# Side-chain replacements in a minibinder against FliJ

The target was the flagellar FliJ protein from Pseudomonadota.

Target sequence: MVKRSVRLQTVLDLADRNETAAREALANAQKELNDEQLRLRQLDAYMCDYQTRIRGDGQANISVMQYANFQGFIHQLGIALEQQRKKLDFLRQQVDVCTQNWRLAHEKTKGMKDYIAVCRQAEKAEMDKREQQMLDEFSQLRNNYHSE

Starting binder sequence: SKKMIEGILAAMKYALEILYNQLKQAREAGDEEEIAETKENIIKTYEAGSKFLGSLLEELAKDPDASPEEVEETRKYVAEELKAIKEEIKRKIA

Predicted structure:
């Protein structure tokens, strides 16, 4: 009969693989969110820098056409970025889902490891008991061989 | 400055990447109206970016701290980047 701790090791191995997959999915989701957030922040920084330069130098240094060209580009950029803001919301939701999936998988793995440890402690105690019984029996056989 | 021009080129490329993905999704859905609208927005983004970059090059040319060599190098850089972007758009819209 195979020990319970050994039989449960296959279940632990599966749980461990599931946890690893969940961790990788979370890492990928977080990286995608971080990358898109960084790109958006870089765009905002460029636009803010130009707006600050216009204000700092005064409007006398920029023509009506130059200002119109800036506003035209900001308009077109905004159209494209509307979809990107929705994508960021979706990516945040994905990170939340992946985080919960990983937490559940982690708790399952931890619980299985803890239970297997309990099983191993019980199995060792039983093995120690059997060993002591064998030593006691051997001592009795030795005594019987010499005295009786 | 050259950093601002590089930033605008990066912003333009990012906006175009978003629109290319939208075009791909519209083609997969067979939504002919969205396909046409997205192609129009791709072209408008290129035109608006090109015009704004032109304005930034004019600012650079008037900058007393910018050498004529720096101005000419920057003009060539922008022209090369815009040419590459235009060729990419032609491939994506085709």
């Amino acid at each position: 009969m195979v020990k319970r701790s050994v039989r449960l090791q296959t279940v632990l191995d599966l749980a461990d693989r599931n946890e690893t997959a969940a961790r990788e999915a979370l890492a990928n989701a977080q990286k995608e969110l971080n990358d898109e957030q960084l790109r958006l922040r870089q765009l905002d920084a460029y636009m803010c820098d130009y707006q600050t330069r216009i204000r700092g130098d005064g409007q006398a240094n920029i023509s009506v056409m130059q200002y119109a060209n800036f506003q035209g580009f900001i308009h077109q950029l905004g159209i494209a970025l509307e979809q990107q803001r929705k994508k960021l919301d979706f990516l945040r939701q994905q990170v939340d889902v992946c985080t919960q999936n990983w937490r559940l998988a982690h708790e399952k793995t931890k619980g299985m490891k803890d239970y297997i440890a309990v099983c191993r402690q019980a199995e060792k105690a039983e093995m120690d008991k059997r060993e002591q019984q064998m030593l006691d029996e051997f001592s009795q056989l030795r005594n019987n061989y010499h005295s009786e | 400055s050259k950093k601002m021009i590089e930033g605008i080129l990066a912003a333009m490329k990012y906006a175009l990447e978003i629109l290319y993905n939208q075009l791909k999704q519209a083609r997969e859905a067979g939504d002919e109206e969205e396909i046409a609208e997205t192609k129009e927005n791709i072209i408008k983004t290129y035109e608006a970016g090109s015009k704004f970059l032109g304005s930034l090059l004019e600012e650079l040319a008037k900058d007393p701290d910018a050498s004529p060599e720096e101005v000419e190098e920057t003009r060539k850089y922008v022209a090369e980047e815009l040419k590459a972007i235009k060729e990419e758009i032609k491939r994506k819209i085709a």

All structures and effects on binding described here were computed, and none was measured.

## A11L, G49W and K51Q

Together, A11L, G49W and K51Q were predicted to reduce affinity sharply relative to the starting design, which remained the incumbent. On binder helix 1, Ala11 had rested against target Leu43 and Phe73. On helix 2, Gly49 had grazed target Phe73, and Lys51 had hydrogen-bonded to target Asn69 through a backbone contact. The variant could not be placed reliably, so crowding near Phe73 was only a possible explanation.

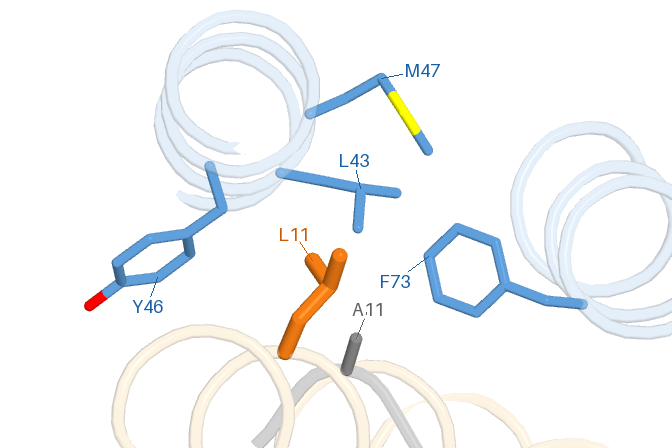
A11L is shown with target Leu43, Tyr46, Met47 and Phe73, with the old side chain gray, the new one orange and target residues blue. These views use one predicted model apiece and draw its polar contacts as dashes; the description keeps to bonds found in a majority of the models.

## G7M, A11Q and K44S

G7M, A11Q and K44S were examined together, and predicted binding was diminished. On binder helix 1, Met7 leaned on target Tyr46, which glycine had only brushed, and Gln11 extended its reach to target Tyr46 and Leu77. Ser44 on helix 2 still met target Gln76. However, binder Ile18 and Ala48 lost target Ala80 and Phe73, respectively. Burying a polar amide among hydrophobic residues may have been costly.

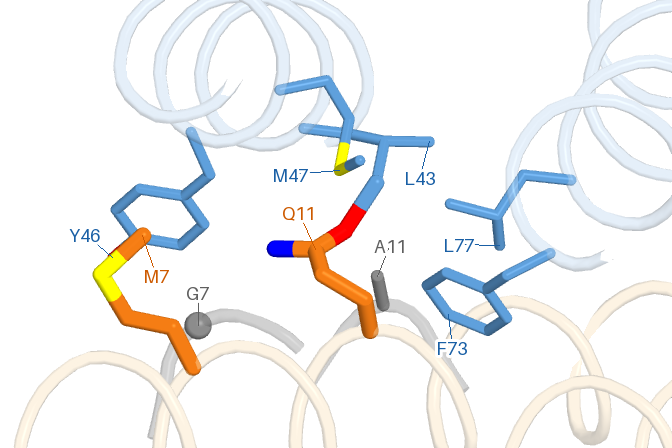
A11Q and G7M are shown with target Leu43, Tyr46, Met47, Phe73 and Leu77.

## Y20R, F52H and E59M

The Y20R/F52H/E59M variant showed better predicted binding and became the incumbent. On binder helix 2, His52 kept phenylalanine's packing against target Tyr50, Phe70 and Phe73 and added a hydrogen bond to Tyr50, plausibly because imidazole combines a flat ring with polar nitrogens. Met59 gave up glutamate's hydrogen bond to that tyrosine and its salt bridge to target Arg53. Position 20 on helix 1 made no consistent target contact with either side chain. No replacement could be credited individually.

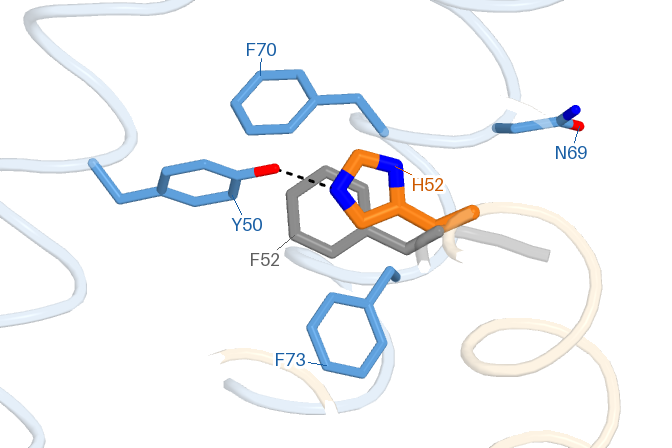
F52H is shown with target Tyr50, Asn69, Phe70 and Phe73.

## M4T, K51H and S55Q

In the M4T/K51H/S55Q variant, the binder's modelled hold on the target was weaker. Thr4, near the start of binder helix 1, still touched target Tyr50. His51 gained a hydrogen bond to target Asn69, and Gln55 preserved the one serine had made there. Binder Glu58, however, lost its hydrogen bond to target Gln66, suggesting that the larger residue at 55 disturbed its polar neighbours.

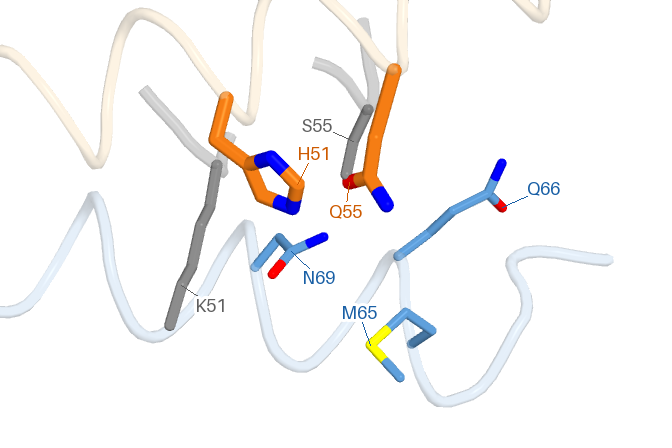
S55Q and K51H are shown with target Met65, Gln66 and Asn69.

## A15M, A48F and S55Q

For A15M, A48F and S55Q combined, the computed effect on binding was unfavorable. Met15 on binder helix 1 engaged target Phe73, Gln76, Leu77 and Ala80, far more than alanine had. Phe48 on helix 2 exchanged target Gln76 for Gly72, and Gln55 hydrogen-bonded to the backbone of target Met65. Binder His52 lost target Phe73, and binder Glu58 again lost its bond to target Gln66. The added bulk may have displaced established contacts.

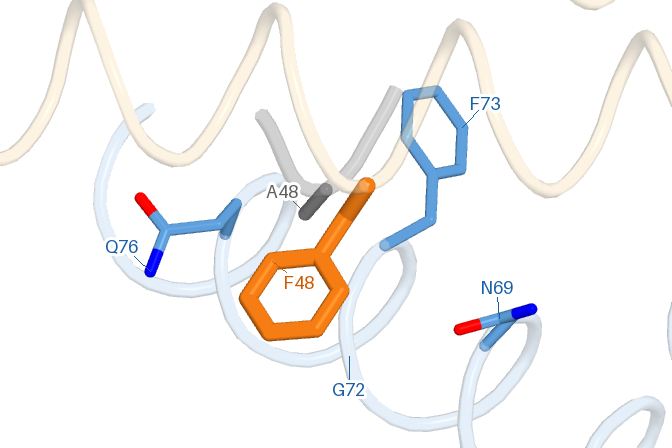
A48F is shown with target Asn69, Gly72, Phe73 and Gln76.

## A15Y, K44L and T45I

The A15Y/K44L/T45I variant's predicted affinity decreased greatly. In the incumbent, binder Ala15 lay just within reach of target Leu77 and Ala80, while Lys44 and, marginally, Thr45 met target Gln76. No dependable binding arrangement emerged for the variant. Tyrosine may have been too large for the space at 15, and the other replacements removed polar groups beside a target amide.

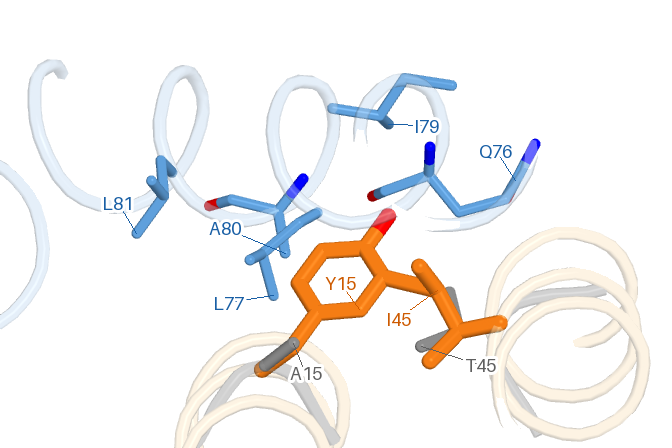
A15Y and T45I are shown, with the variant laid onto the earlier design's pose, beside target Gln76, Leu77, Ile79, Ala80 and Leu81.

## N41G, S55N and L56W

N41G, S55N and L56W, all on binder helix 2, were predicted to reduce affinity markedly against the incumbent. Gly41 lost asparagine's faint contact with target Ile79. Asn55 kept the hydrogen bond to target Asn69 and added one to the backbone of target Gln66. Trp56 reached target Ile54, whereas leucine had skimmed target Tyr50. These contacts did not explain the loss, although glycine may have destabilized the helix.

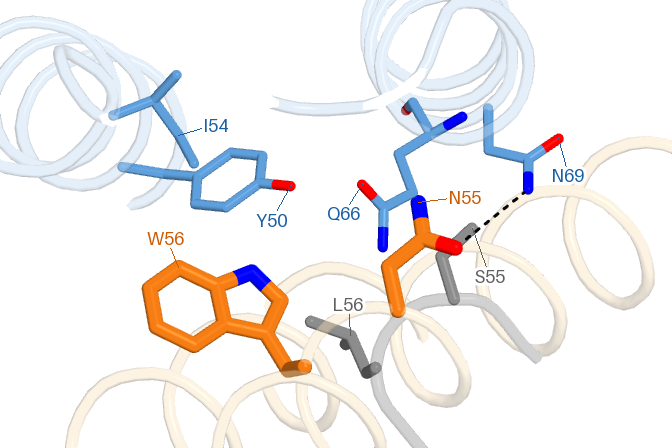
S55N and L56W are shown with target Tyr50, Ile54, Gln66 and Asn69.

## L19R, K44F and M59Q

When L19R, K44F and M59Q were examined, modelled binding was greatly diminished. Arg19 on binder helix 1 still met target Ala80, but placed a charge beside a methyl group better suited to leucine. Phe44 largely withdrew from target Gln76, which binder Ala48 also lost. Gln59, like methionine, made only glancing contacts, and binder Glu58 no longer bonded to target Gln66.

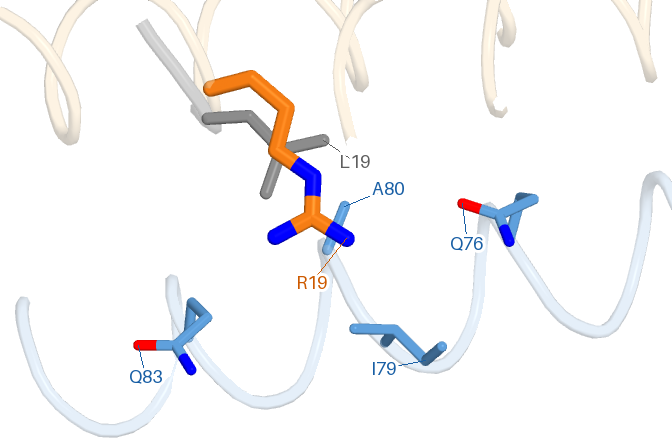
L19R is shown with target Gln76, Ile79, Ala80 and Gln83.

## G7W, I8V and A48M

The G7W/I8V/A48M variant showed poorer predicted binding. Binder Trp7 settled against target Tyr46, the shorter Val8 retained target Tyr50 and Phe73, and Met48 added target Gly72 to alanine's contacts. At the other end of helix 1, Leu19 lost target Ala80, as it had in the variant containing A48F. Bulk at 48 may therefore have shifted how the binder sat.

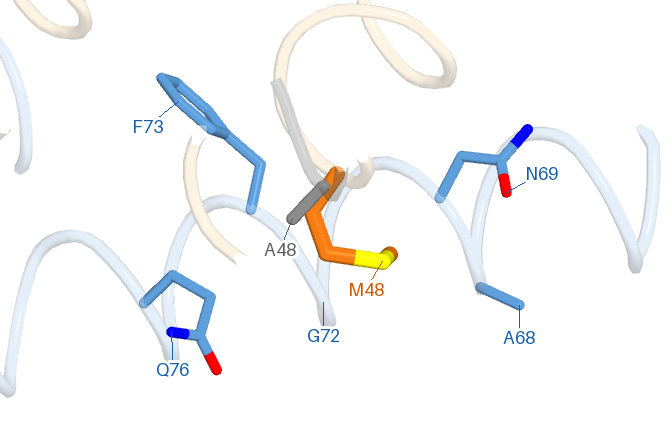
A48M is shown with target Ala68, Asn69, Gly72, Phe73 and Gln76.

## I8Y, A48L and E58K

In the I8Y/A48L/E58K variant, the binder's computed hold was much weaker. Binder Ile8 and Ala48 had both adjoined target Phe73, and Glu58 had hydrogen-bonded to target Gln66. The variant's position on the target was uncertain. Enlarging both neighbours of Phe73 may have overfilled the site, though the charge reversal at 58 could also have contributed.

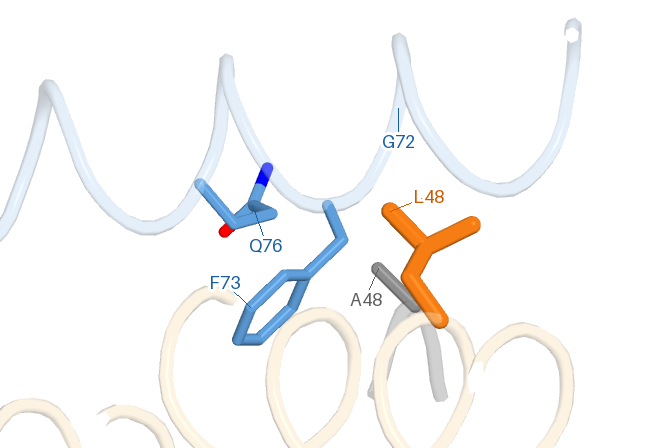
A48L is shown with target Gly72, Phe73 and Gln76.

## T45Y, G49M and H52M

The predicted effect of T45Y, G49M and H52M was strongly unfavorable for binding. On binder helix 2, Tyr45 spread across target Phe73, Gln76 and Leu77, while Met49 made no more contact than glycine had. Met52 kept histidine's aromatic neighbours but lacked its hydrogen bond to target Tyr50. Binder Ile8 and Lys44 lost target Phe73 and Gln76, respectively, perhaps displaced by the new tyrosine.

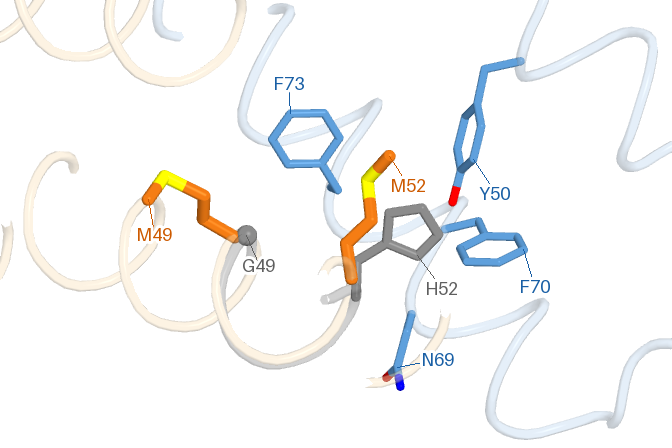
H52M and G49M are shown with target Tyr50, Asn69, Phe70 and Phe73.

## Y14F, G49K and S55G

The Y14F/G49K/S55G variant's modelled affinity decreased steeply. Tyr14 on binder helix 1 had lain against target Arg39 and Leu43, and Ser55 had hydrogen-bonded to target Asn69. Both hydroxyls were removed, and a charge was introduced near target Phe73. Without a trustworthy model of the complex, these possible causes could not be separated.

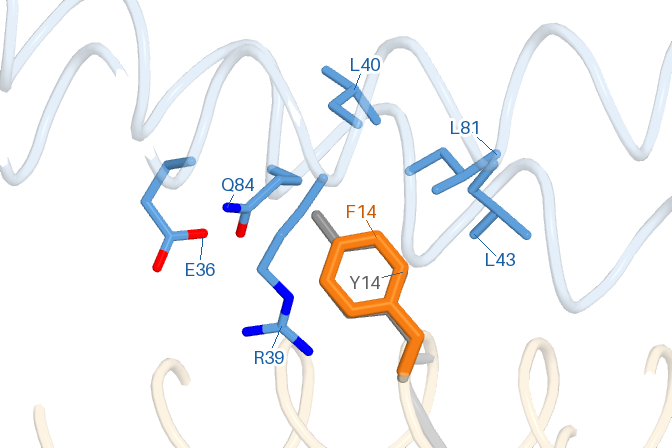
Y14F is shown, with the variant laid onto the earlier design's pose, beside target Glu36, Arg39, Leu40, Leu43, Leu81 and Gln84.

## M4D, M12L and K51R

M4D, M12L and K51R were predicted to enhance affinity over the incumbent, and all were carried forward. Binder Asp4 retained methionine's contact with target Tyr50, added hydrogen bonds to target Tyr46 and formed a salt bridge with target Arg53. A carboxylate appeared well matched to these donors, although its contribution was not isolated. Leu12 and Arg51 kept their predecessors' partners, target Phe73 and Asn69. Along helix 1, Ile8, Ala11 and Ile18 gained target Met47, Phe73 and Gln83, respectively.

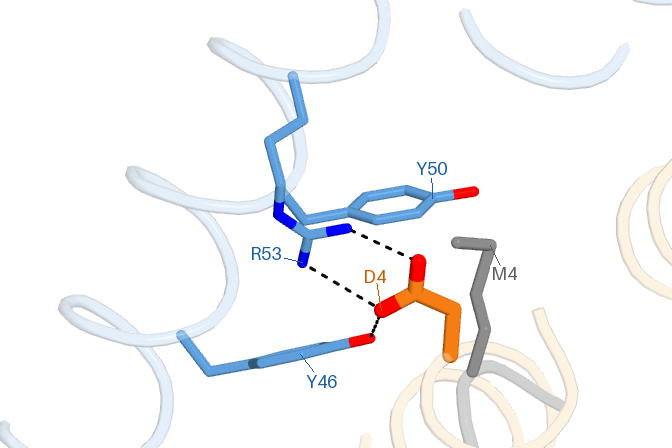
M4D is shown with target Tyr46, Tyr50 and Arg53.

## G7I, R51K and H52L

G7I, R51K and H52L were examined next, and computed binding was diminished. Binder Ile7 pressed against target Tyr46, while Asp4 lost its backbone hydrogen bond with that residue, possibly through crowding. Lys51 scarcely reached target Asn69. Leu52 preserved histidine's packing but could not hydrogen-bond to target Tyr50, and binder Glu58 lost its bond to target Gln66.

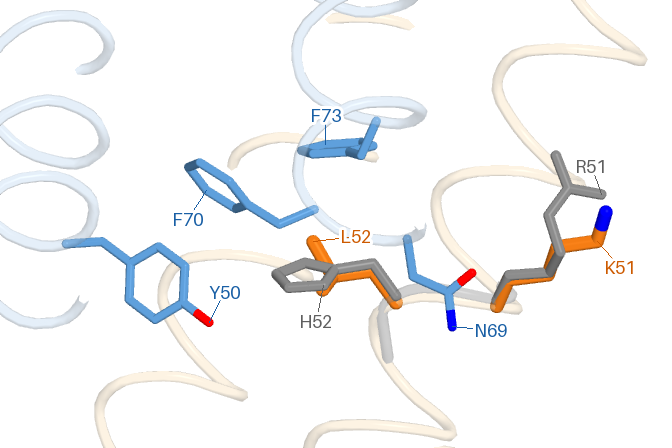
H52L and R51K are shown with target Tyr50, Asn69, Phe70 and Phe73.

## E17Q, R51K and H52L

The E17Q/R51K/H52L variant showed poorer predicted binding. On binder helix 1, Gln17 reduced the salt bridge with target Arg39 to a hydrogen bond. Lys51 stayed against target Asn69, but Leu52 lost that contact and the bond to target Tyr50. Every replacement of His52 had removed this bond and accompanied a decline, suggesting that it mattered.

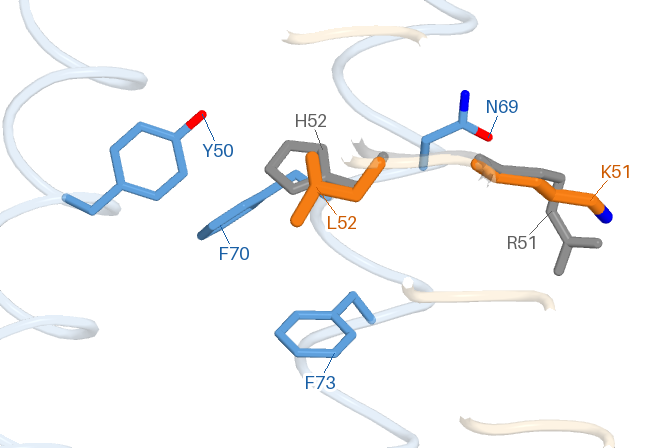
H52L and R51K are shown with target Tyr50, Asn69, Phe70 and Phe73.

## K3F, N41Y and M59F

In the K3F/N41Y/M59F variant, the binder's predicted hold was weaker. Binder Phe3 lost lysine's marginal contact with target Tyr46, while Tyr41 rested on target Ile79. Methionine at 59 had by now settled against target Ile62 and Gln66, but the stiffer phenylalanine only grazed target Asn61 and Gln66. Binder Ile18 and Lys44 also lost target Gln83 and Gln76, respectively.

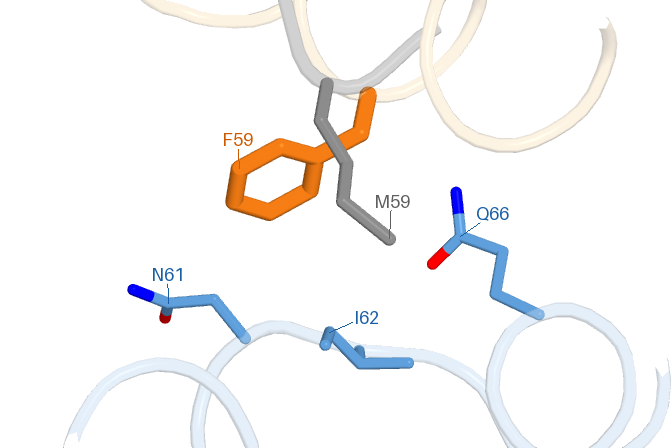
M59F is shown with target Asn61, Ile62 and Gln66.

## D4E, T45S and G49W

For D4E, T45S and G49W, the modelled effect on binding was unfavorable. Binder Glu4 kept the salt bridge to target Arg53 but lost the side-chain hydrogen bond to target Tyr46, perhaps owing to its extra length. Ser45 still bonded to target Gln76, without threonine's packing. Trp49 reached target Phe73, while binder Ala11 lost that ring and Ile8 lost target Met47.

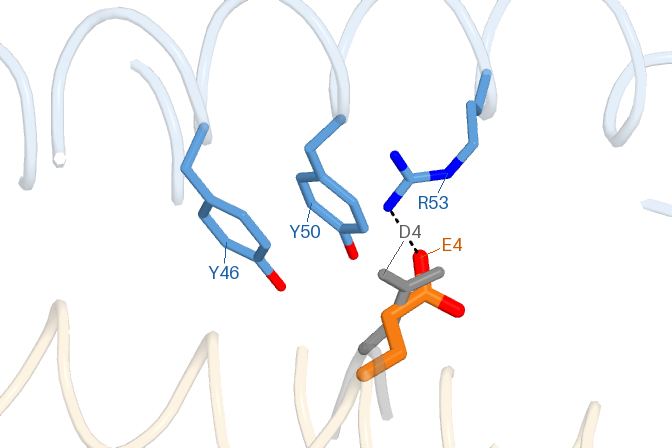
D4E is shown with target Tyr46, Tyr50 and Arg53.

## The resulting design and the target's preferences

The best design carried M4D, M12L, Y20R, K51R, F52H and E59M. Its interface was modelled with confidence, and its predicted binding far exceeded that of the starting design.

Final binder sequence: SKKDIEGILAALKYALEILRNQLKQAREAGDEEEIAETKENIIKTYEAGSRHLGSLLEMLAKDPDASPEEVEETRKYVAEELKAIKEEIKRKIA

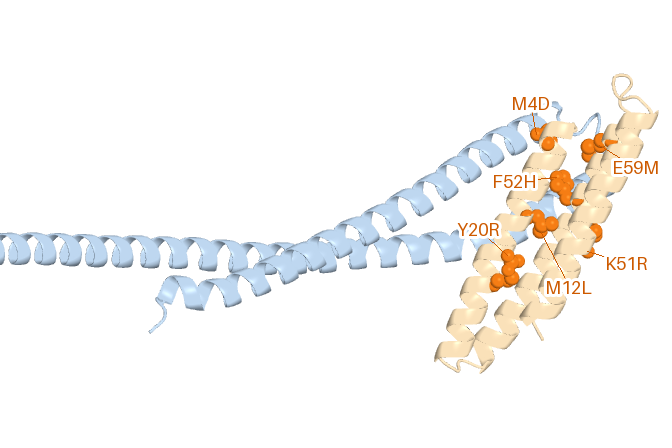
The whole final complex is shown with the target pale blue, the binder pale orange and the side chains that differ from the start as orange spheres.

The predictions favored a close-fitting hydrophobic centre with polar margins, although replacements were always grouped and individual preferences remained inferences. Target Phe73 was surrounded by aliphatic side chains at binder positions 8 and 12, alanines at 11 and 48, and His52, which also bonded to target Tyr50. Binder Tyr14 covered target Arg39, Leu40, Leu43 and Leu81, while hydrophobic Ile18 and Leu19 met target Ala80.

At the margins, the predictions favored a short acid at binder position 4 for target Tyr46 and Arg53, and glutamate at 17 for target Arg39. On helix 2, they favored Lys44 and Thr45 beside target Gln76, Arg51 and a small hydroxyl at 55 beside target Asn69, Glu58 for target Gln66, and a flexible methionine at 59 against target Ile62.

They disfavored enlarging binder positions 7, 11, 15, 48 or 49, making position 52 nonpolar, and placing a charge at 19. Larger side chains often made new contacts, but usually as existing ones disappeared.